A proline sits in a surface loop of the target, a BTB domain-containing protein, and the starting nanobody gathers several side chains around its ring. All structures and binding changes described here are a computational model's predictions, not observations.

Target: MNLMDSENRVVLNVGGIRHETYKATLKKIPATRLSRLTEALANYDPILNEYFFDRHPGVFAQVLNYYRTGKLHYPTDVCGPLFEEELEFWGLDSNQVEPCCWMTYTQVSVTTYK

Starting binder: QVQLVETGGGLVQAGGSLRLSCAASGSISNVDRMGWFRQAPGKEREFVATIFLSDGKAYYADSVKGRFTISRDNGKNMVYLQMHSLKPEDTAIYYCAAILGRTSYGSDDEPYWGQGTQVTVSS

Computed backbone of the complex, before any changes:
Amino acid sequence: MNLMDSENRVVLNVGGIRHETYKATLKKIPATRLSRLTEALANYDPILNEYFFDRHPGVFAQVLNYYRTGKLHYPTDVCGPLFEEELEFWGLDSNQVEPCCWMTYTQVSVTTYK
Amino acid sequence: QVQLVETGGGLVQAGGSLRLSCAASGSISNVDRMGWFRQAPGKEREFVATIFLSDGKAYYADSVKGRFTISRDNGKNMVYLQMHSLKPEDTAIYYCAAILGRTSYGSDDEPYWGQGTQVTVSS
Repeated sequence: MNLMDSENRVVLNVGGIRHETYKATLKKIPATRLSRLTEALANYDPILNEYFFDRHPGVFAQVLNYYRTGKLHYPTDVCGPLFEEELEFWGLDSNQVEPCCWMTYTQVSVTTYK
Repeated sequence: QVQLVETGGGLVQAGGSLRLSCAASGSISNVDRMGWFRQAPGKEREFVATIFLSDGKAYYADSVKGRFTISRDNGKNMVYLQMHSLKPEDTAIYYCAAILGRTSYGSDDEPYWGQGTQVTVSS
């Protein structure tokens, strides 16, 4: 049993999809919801040793990848306003979307704005 | 809306025992579980023990299992942490926490915290 490895990792259940990463990964972008996780939060389950978030798991895949790589990509299967709403929940800035996604993201956001 | 006051901290020799108390005042109807956390100088606050108010089940950090016991009184307004076999590594400020129940599924609401009580274990 490797208790040292389990102490360094965290499980995030987002919309029913379980993600596992290192606690240090979540600290890479400070002052965000994920960088502030603690076992004192209401959504921490001490029985399962996990955090539950009732949020969009597809967007969360890109959110977690941003912590891992420093690069934020737009998932084209969601509309721009929904993506922005999810980023706001996670405490992330949509201005950080990678240049490769700017054409698609700005067109979807402008189209839905009015 | 919930106020928490910890008592019972102090200086104790290694191998000794202490009992911490946490008095809760105000409405606890939104509180799912009570717990103890501790913070040593230069470290993040860490989980020690929790007790669910609904059924009284307790959960412990691995570092304190078998040495610490969390309990509560029948009125649900006092929570205790009985500490045995204390080690210098247990030296920290101990905080009582009242952890809220979910008002929506997946809520990460912040707990109510006490002011803390110092526990110092000398070798």

Numbering runs sequentially along each chain, without an antibody scheme. The proline is target P46, and the binder's CDR3 runs along the same loop, pairing backbones with target A42 and N43.

## Round 1: V31→I + F52→M + S107→H

Binder V31, in CDR1, has no steady contact; binder F52, in CDR2, rests on target P46; and S107, in CDR3, shares a backbone hydrogen bond with target N43. Predicted effect on affinity: strongly detrimental. The variant cannot be placed reliably on the target, so contacts offer no explanation.

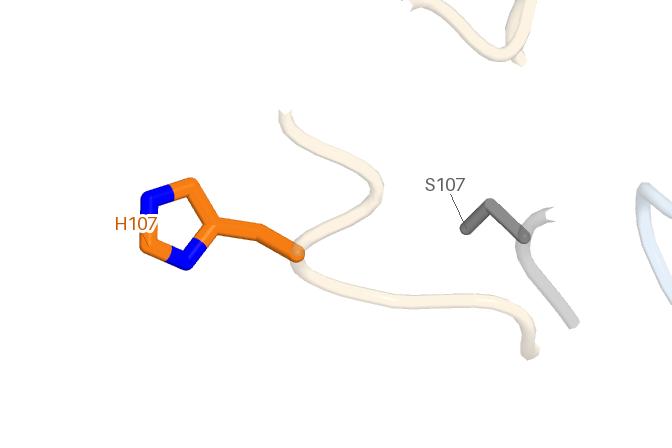
S107→H is overlaid on the earlier pose, old side chain gray and new orange, with no target residue (blue in other close-ups) near enough to draw. Each close-up shows one of several predicted models, with close polar atoms joined by dashes; the text goes by what most predictions agree on, which may be fewer bonds.

## Round 2: T103→P + S107→H

In CDR3, T103 has no lasting partner, while S107 bonds to target N43. In the model, this pair seems unfavorable to binding. No dependable pose emerges. Proline restricts the backbone and histidine adds bulk, so either might disturb the loop in this sequence.

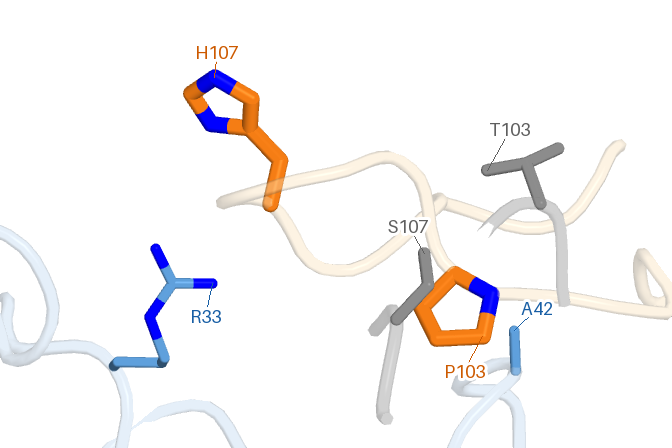
S107→H + T103→P is overlaid on the earlier pose, with target R33 and A42.

## Round 3: G106→Y + P111→K

Binder G106 grazes target N43, F52, F53 and D54, and P111, late in CDR3, sits against target A40. Carrying these replacements, the modelled complex appears much less stable than with the best design so far. Its geometry is uncertain. Tyrosine may crowd the space around glycine, and lysine would bring charge to a nonpolar contact.

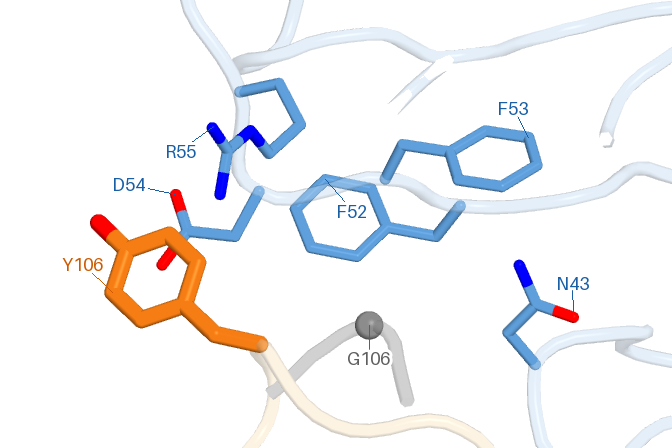
G106→Y is overlaid on the earlier pose, with target N43, F52, F53, D54 and R55.

## Round 4: L100→E + S107→L

CDR3's L100 brushes target A42, and S107 pairs with the backbone of target N43. Here is what the replacements are predicted to do: lower affinity sharply. No convincing pose is found, though a carboxylate beside alanine could be costly to strip of water.

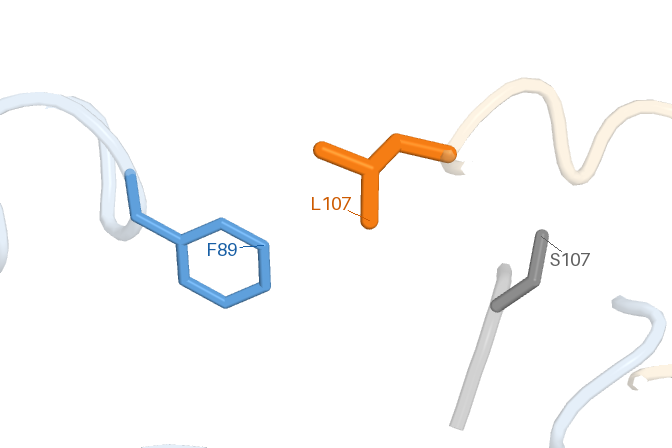
S107→L is overlaid on the earlier pose, with target F89.

## Round 5: Y105→F + S107→G + D108→F

Binder Y105 lightly touches target F52 and D54, and S107 bonds to target N43. Binder D108 forms a salt bridge with target R33 and leans on L41. When introduced together, the replacements greatly impair computed binding. The pose is unresolved. Phenylalanine cannot keep the salt bridge, a plausible cause, although glycine may also loosen CDR3.

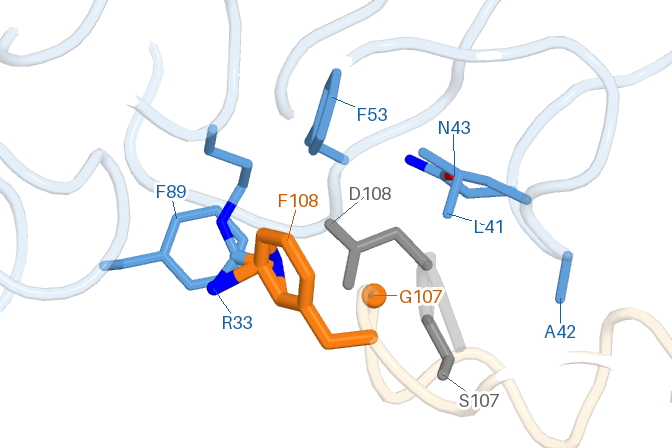
D108→F + S107→G is shown with target R33, L41, A42, N43, F53 and F89.

## Round 6: F52→M + T103→P

Binder F52 lies against target P46, while T103 holds no steady contact. In this variant, predicted recognition of the target is about unchanged, and the starting design stays. M52 only skims P46, P103 meets target A42, and binder R33 gains a hydrogen bond to the backbone of target E39. CDR3 loses its backbone bonds to target A42 and N43, so gains and losses may cancel.

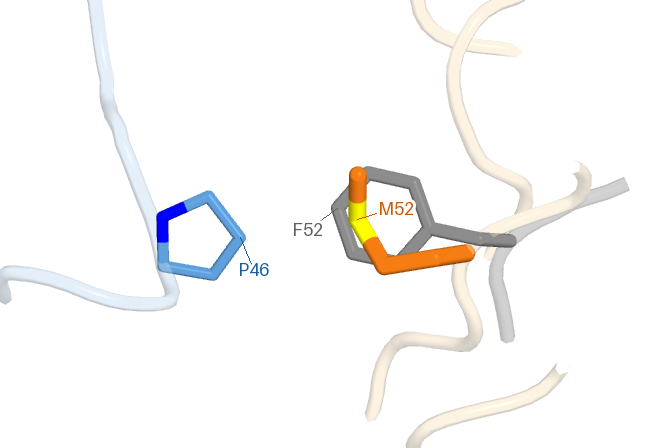
F52→M is shown with target P46.

## Round 7: F52→M + D109→E

Binder F52 covers target P46, and D109, in CDR3, pairs backbones with target A42. Expected effect on affinity: beneficial. Both replacements are carried forward.

E109 keeps the backbone bond, and M52 touches P46 only lightly. Binder R33 again bonds to target E39, and framework D62 meets target E7 despite their like charges. Unlike in round 6, the new bond comes with CDR3's pairing preserved, which may explain the gain, though neither replacement is tested alone.

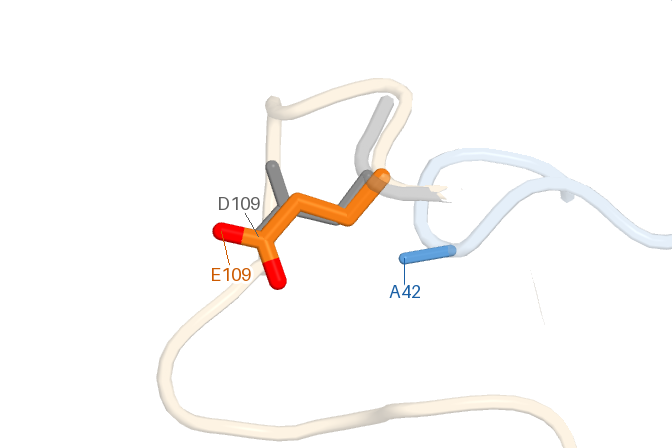
D109→E is shown with target A42.

## Round 8: K57→S + T103→P + S107→H

Neither K57, in CDR2, nor T103 has a steady partner; S107 bonds to target N43. Placed in the best design so far, the set seems unfavorable to predicted binding. None of the new residues holds a contact, so the lost backbone bond at position 107 may be the cost.

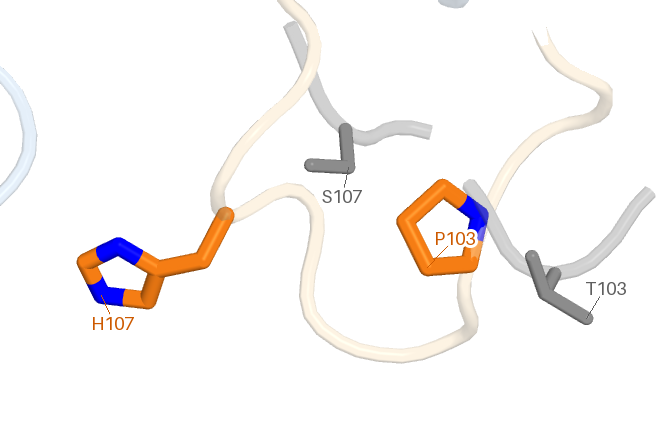
S107→H + T103→P is shown with the old binder overlaid on the new pose and no target residue within drawing range.

## Round 9: S104→R + P111→A

Binder S104 makes no persistent contact, and P111 rests on target A40. With this pair, the computed complex appears far less stable. No reliable pose results. Alanine may relax a bend that proline holds, or the bulky arginine may interfere.

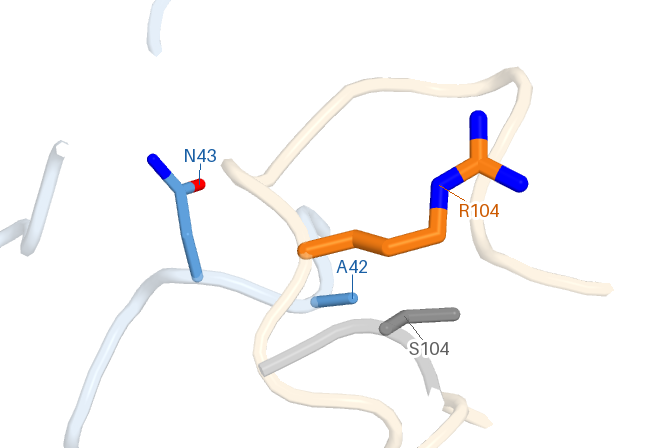
S104→R is overlaid on the earlier pose, with target A42 and N43.

## Round 10: D32→Y + T103→P + S107→H

D32, in CDR1, and T103 lack steady contacts, while S107 bonds to target N43. Here is what the set does in the model: it raises affinity greatly. All three replacements are carried forward.

P103 now lies against target N43, Y44 and D45, and H107 keeps the backbone bond. Binder T50 picks up contact with target P46, I99 with target A42, and D108 with target F53. Y32 has no steady contact, yet the other two replacements fared poorly without it in rounds 2 and 8. It may help shape CDR3 indirectly, but those variants also differ elsewhere.

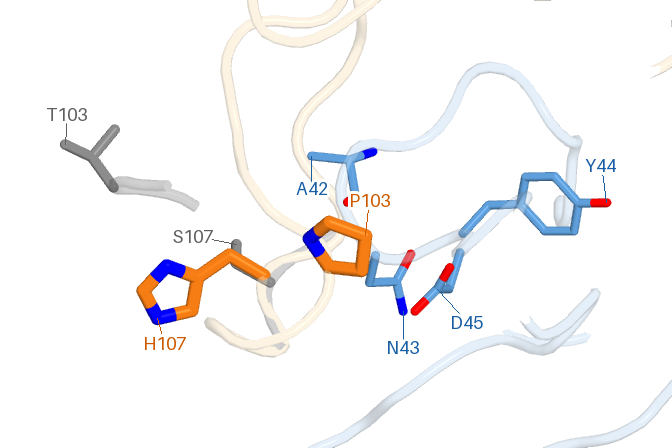
T103→P + S107→H is shown with target A42, N43, Y44 and D45, the old binder overlaid on the new pose.

## Round 11: R102→Y + G106→D + H107→S

In CDR3, R102 grazes target A42, G106 skims target N43 and F52 through D54, and H107 bonds to N43. In this variant, modelled recognition is much poorer. Y102 and D106 find no steady partner, and S107 merely brushes target R33. Binder P103 leaves target Y44 and D45, and D108 stops packing against target R33. Aspartate may be repelled by target D54 or distort the turn, displacing the loop.

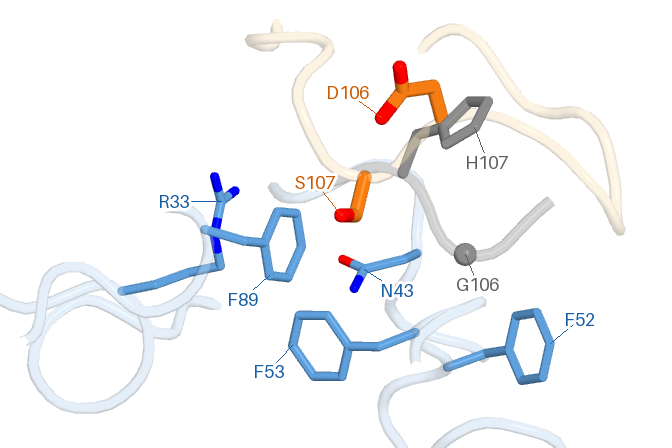
G106→D + H107→S is shown with target R33, N43, F52, F53 and F89, the old binder overlaid on the new pose.

## Round 12: I99→L + E110→Y

At opposite ends of CDR3, I99 presses on target A42 and E110 just reaches target L41. Computed effect on affinity: severely detrimental. Without a trustworthy pose, leucine's different branching and the exchange of an acid for a ring both remain possible causes.

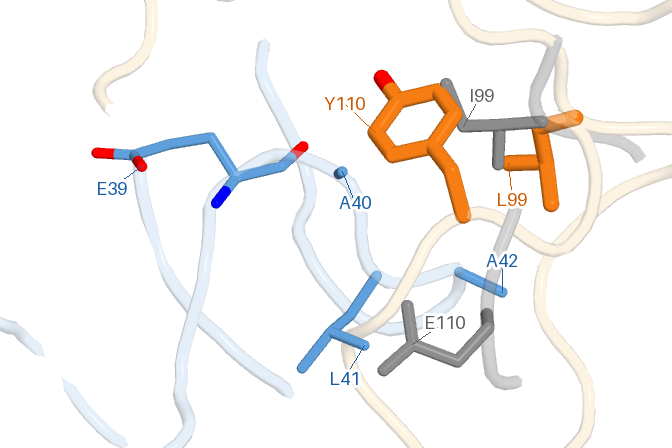
E110→Y + I99→L is overlaid on the earlier pose, with target E39, A40, L41 and A42.

## Round 13: G101→E + G106→N + P111→R

Binder G101 brushes target A42, G106 skims target N43 and F52 through D54, and P111 meets target A40. The combination seems highly unfavorable to modelled binding. No clear pose forms. CDR3 may need its glycines to turn tightly, and arginine looks ill suited to a small nonpolar partner.

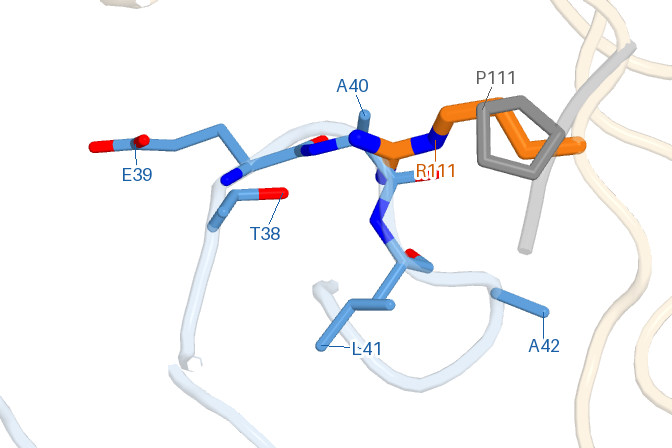
P111→R is overlaid on the earlier pose, with target T38 through A42.

## Round 14: Y59→V + E109→L + P111→V

Y59, in CDR2, covers target P46 and I47; binder E109 bonds to target A42, and P111 touches target A40. Carrying these changes, the predicted complex appears much less stable. Its arrangement is uncertain. Valine probably lacks the reach of the tyrosine ring, and the CDR3 changes could upset backbone pairing.

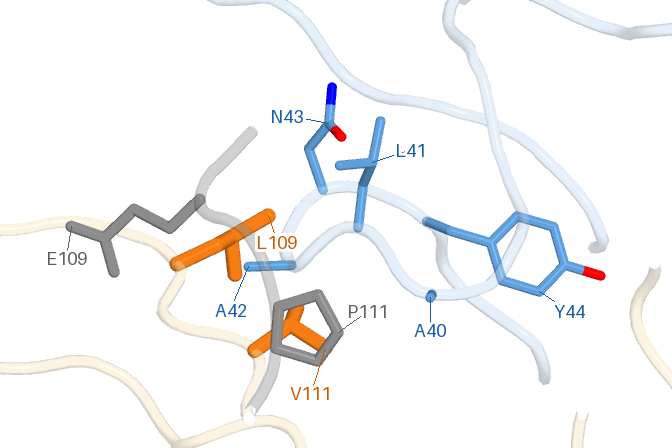
E109→L + P111→V is overlaid on the earlier pose, with target A40 through Y44.

## Round 15: G101→R + G106→D + D108→R

Binder G101 grazes target A42, and G106 the patch around target F53. Binder D108 bridges to target R33 and lies against L41 and F53. Here is what the changes are expected to do: lower affinity steeply. The model settles on no pose. Arginine at 108 would face the target's own arginine, making repulsion a likely contributor.

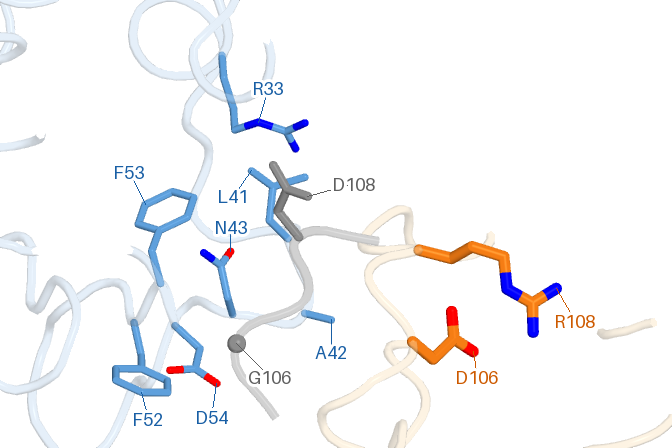
D108→R + G106→D is overlaid on the earlier pose, with target residues including R33, L41, F53 and D54.

## Round 16: Y59→E + I99→Y

Binder Y59 spans target P46 and I47, and I99 contacts target A42. When introduced into this binder, the pair badly impairs predicted binding. E59 still touches I47 but sits near the like charge of target D45. Y99 keeps the A42 contact and bonds to the backbone of target A40. Binder R33 trades its bonds with target E39 and L41 for bonding to A42, and leaves P46. Repulsion and this rearrangement probably outweigh the new contacts.

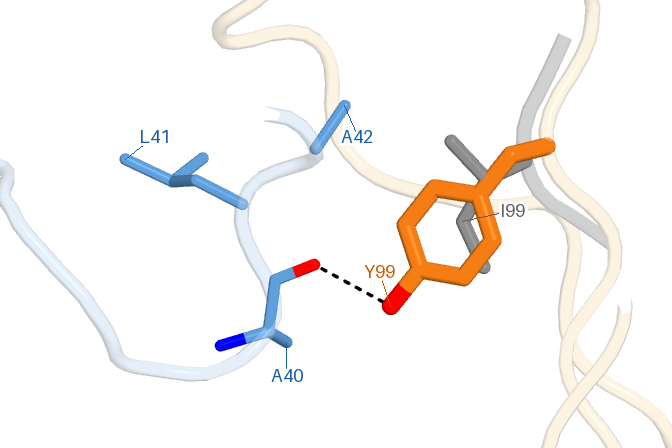
I99→Y is shown with target A40, L41 and A42, the old binder overlaid on the new pose.

## Round 17: Y59→F + E109→D + P111→W

Binder Y59 rests on target P46 and I47, E109 pairs with target A42, and P111 abuts target A40. In this variant, computed recognition is far poorer. No pose is dependable. Tryptophan is the most drastic change and may not fit, though the two conservative replacements could contribute.

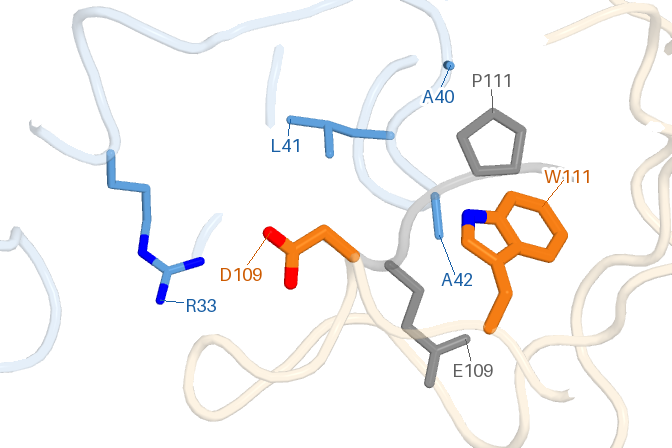
E109→D + P111→W is shown with target R33, A40, L41 and A42.

## Round 18: T50→F + M52→A

In CDR2, T50 sits against target P46, while M52 skims target P46 and I47. Predicted effect on affinity: strongly detrimental. The pose is undetermined, but phenylalanine may crowd the proline while alanine leaves a gap beside it.

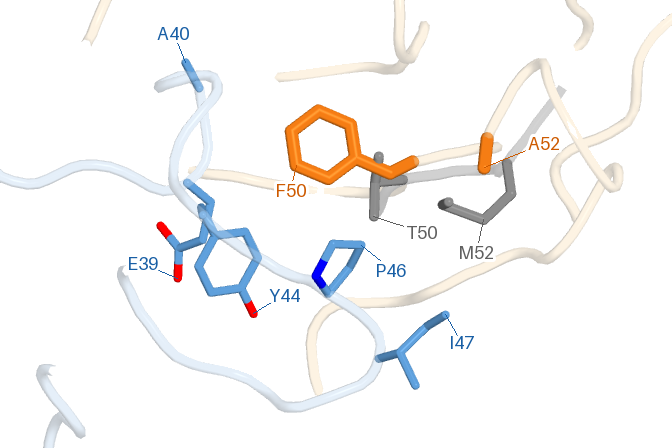
T50→F + M52→A is shown with target E39, A40, Y44, P46 and I47.

## The resulting design

The best design overall comes from round 10 and carries D32→Y + F52→M + T103→P + S107→H + D109→E. It is predicted to bind far better than the start, with moderate confidence in the modelled interface.

Final binder: QVQLVETGGGLVQAGGSLRLSCAASGSISNVYRMGWFRQAPGKEREFVATIMLSDGKAYYADSVKGRFTISRDNGKNMVYLQMHSLKPEDTAIYYCAAILGRPSYGHDEEPYWGQGTQVTVSS

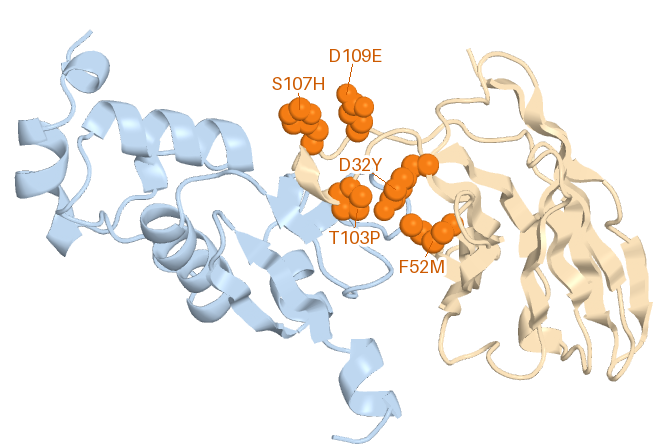
The whole final complex is shown with the target pale blue, the binder pale orange and side chains that differ from the start as orange spheres.

## What this target wants

The predictions favor a binder that follows the target's E39 to I47 loop closely. Binder H107 and E109 pair with its backbone, so loop shape probably matters more there than side-chain chemistry. Compact nonpolar side chains supply the fit: I99 on target A42, P111 on target A40, and P103 across target N43 to D45. P103 and H107 are favored together only in the design that also has Y32, M52 and E109.

Around target P46, the models favor a small T50, an aromatic Y59, and binder R33 donating hydrogen bonds to the target backbone. Acidic D108 and framework E44 complement target R33 and K27, respectively. The framework aromatics F37, F47 and W113, never varied here, cover target E39 and A40.

The predictions disfavor replacing binder P111 or G106, removing the acid at 108, putting an acid at 59 near target D45, and adding bulk at 50 or 99. Each warning comes from combined replacements, so the share owed to any single position remains an inference.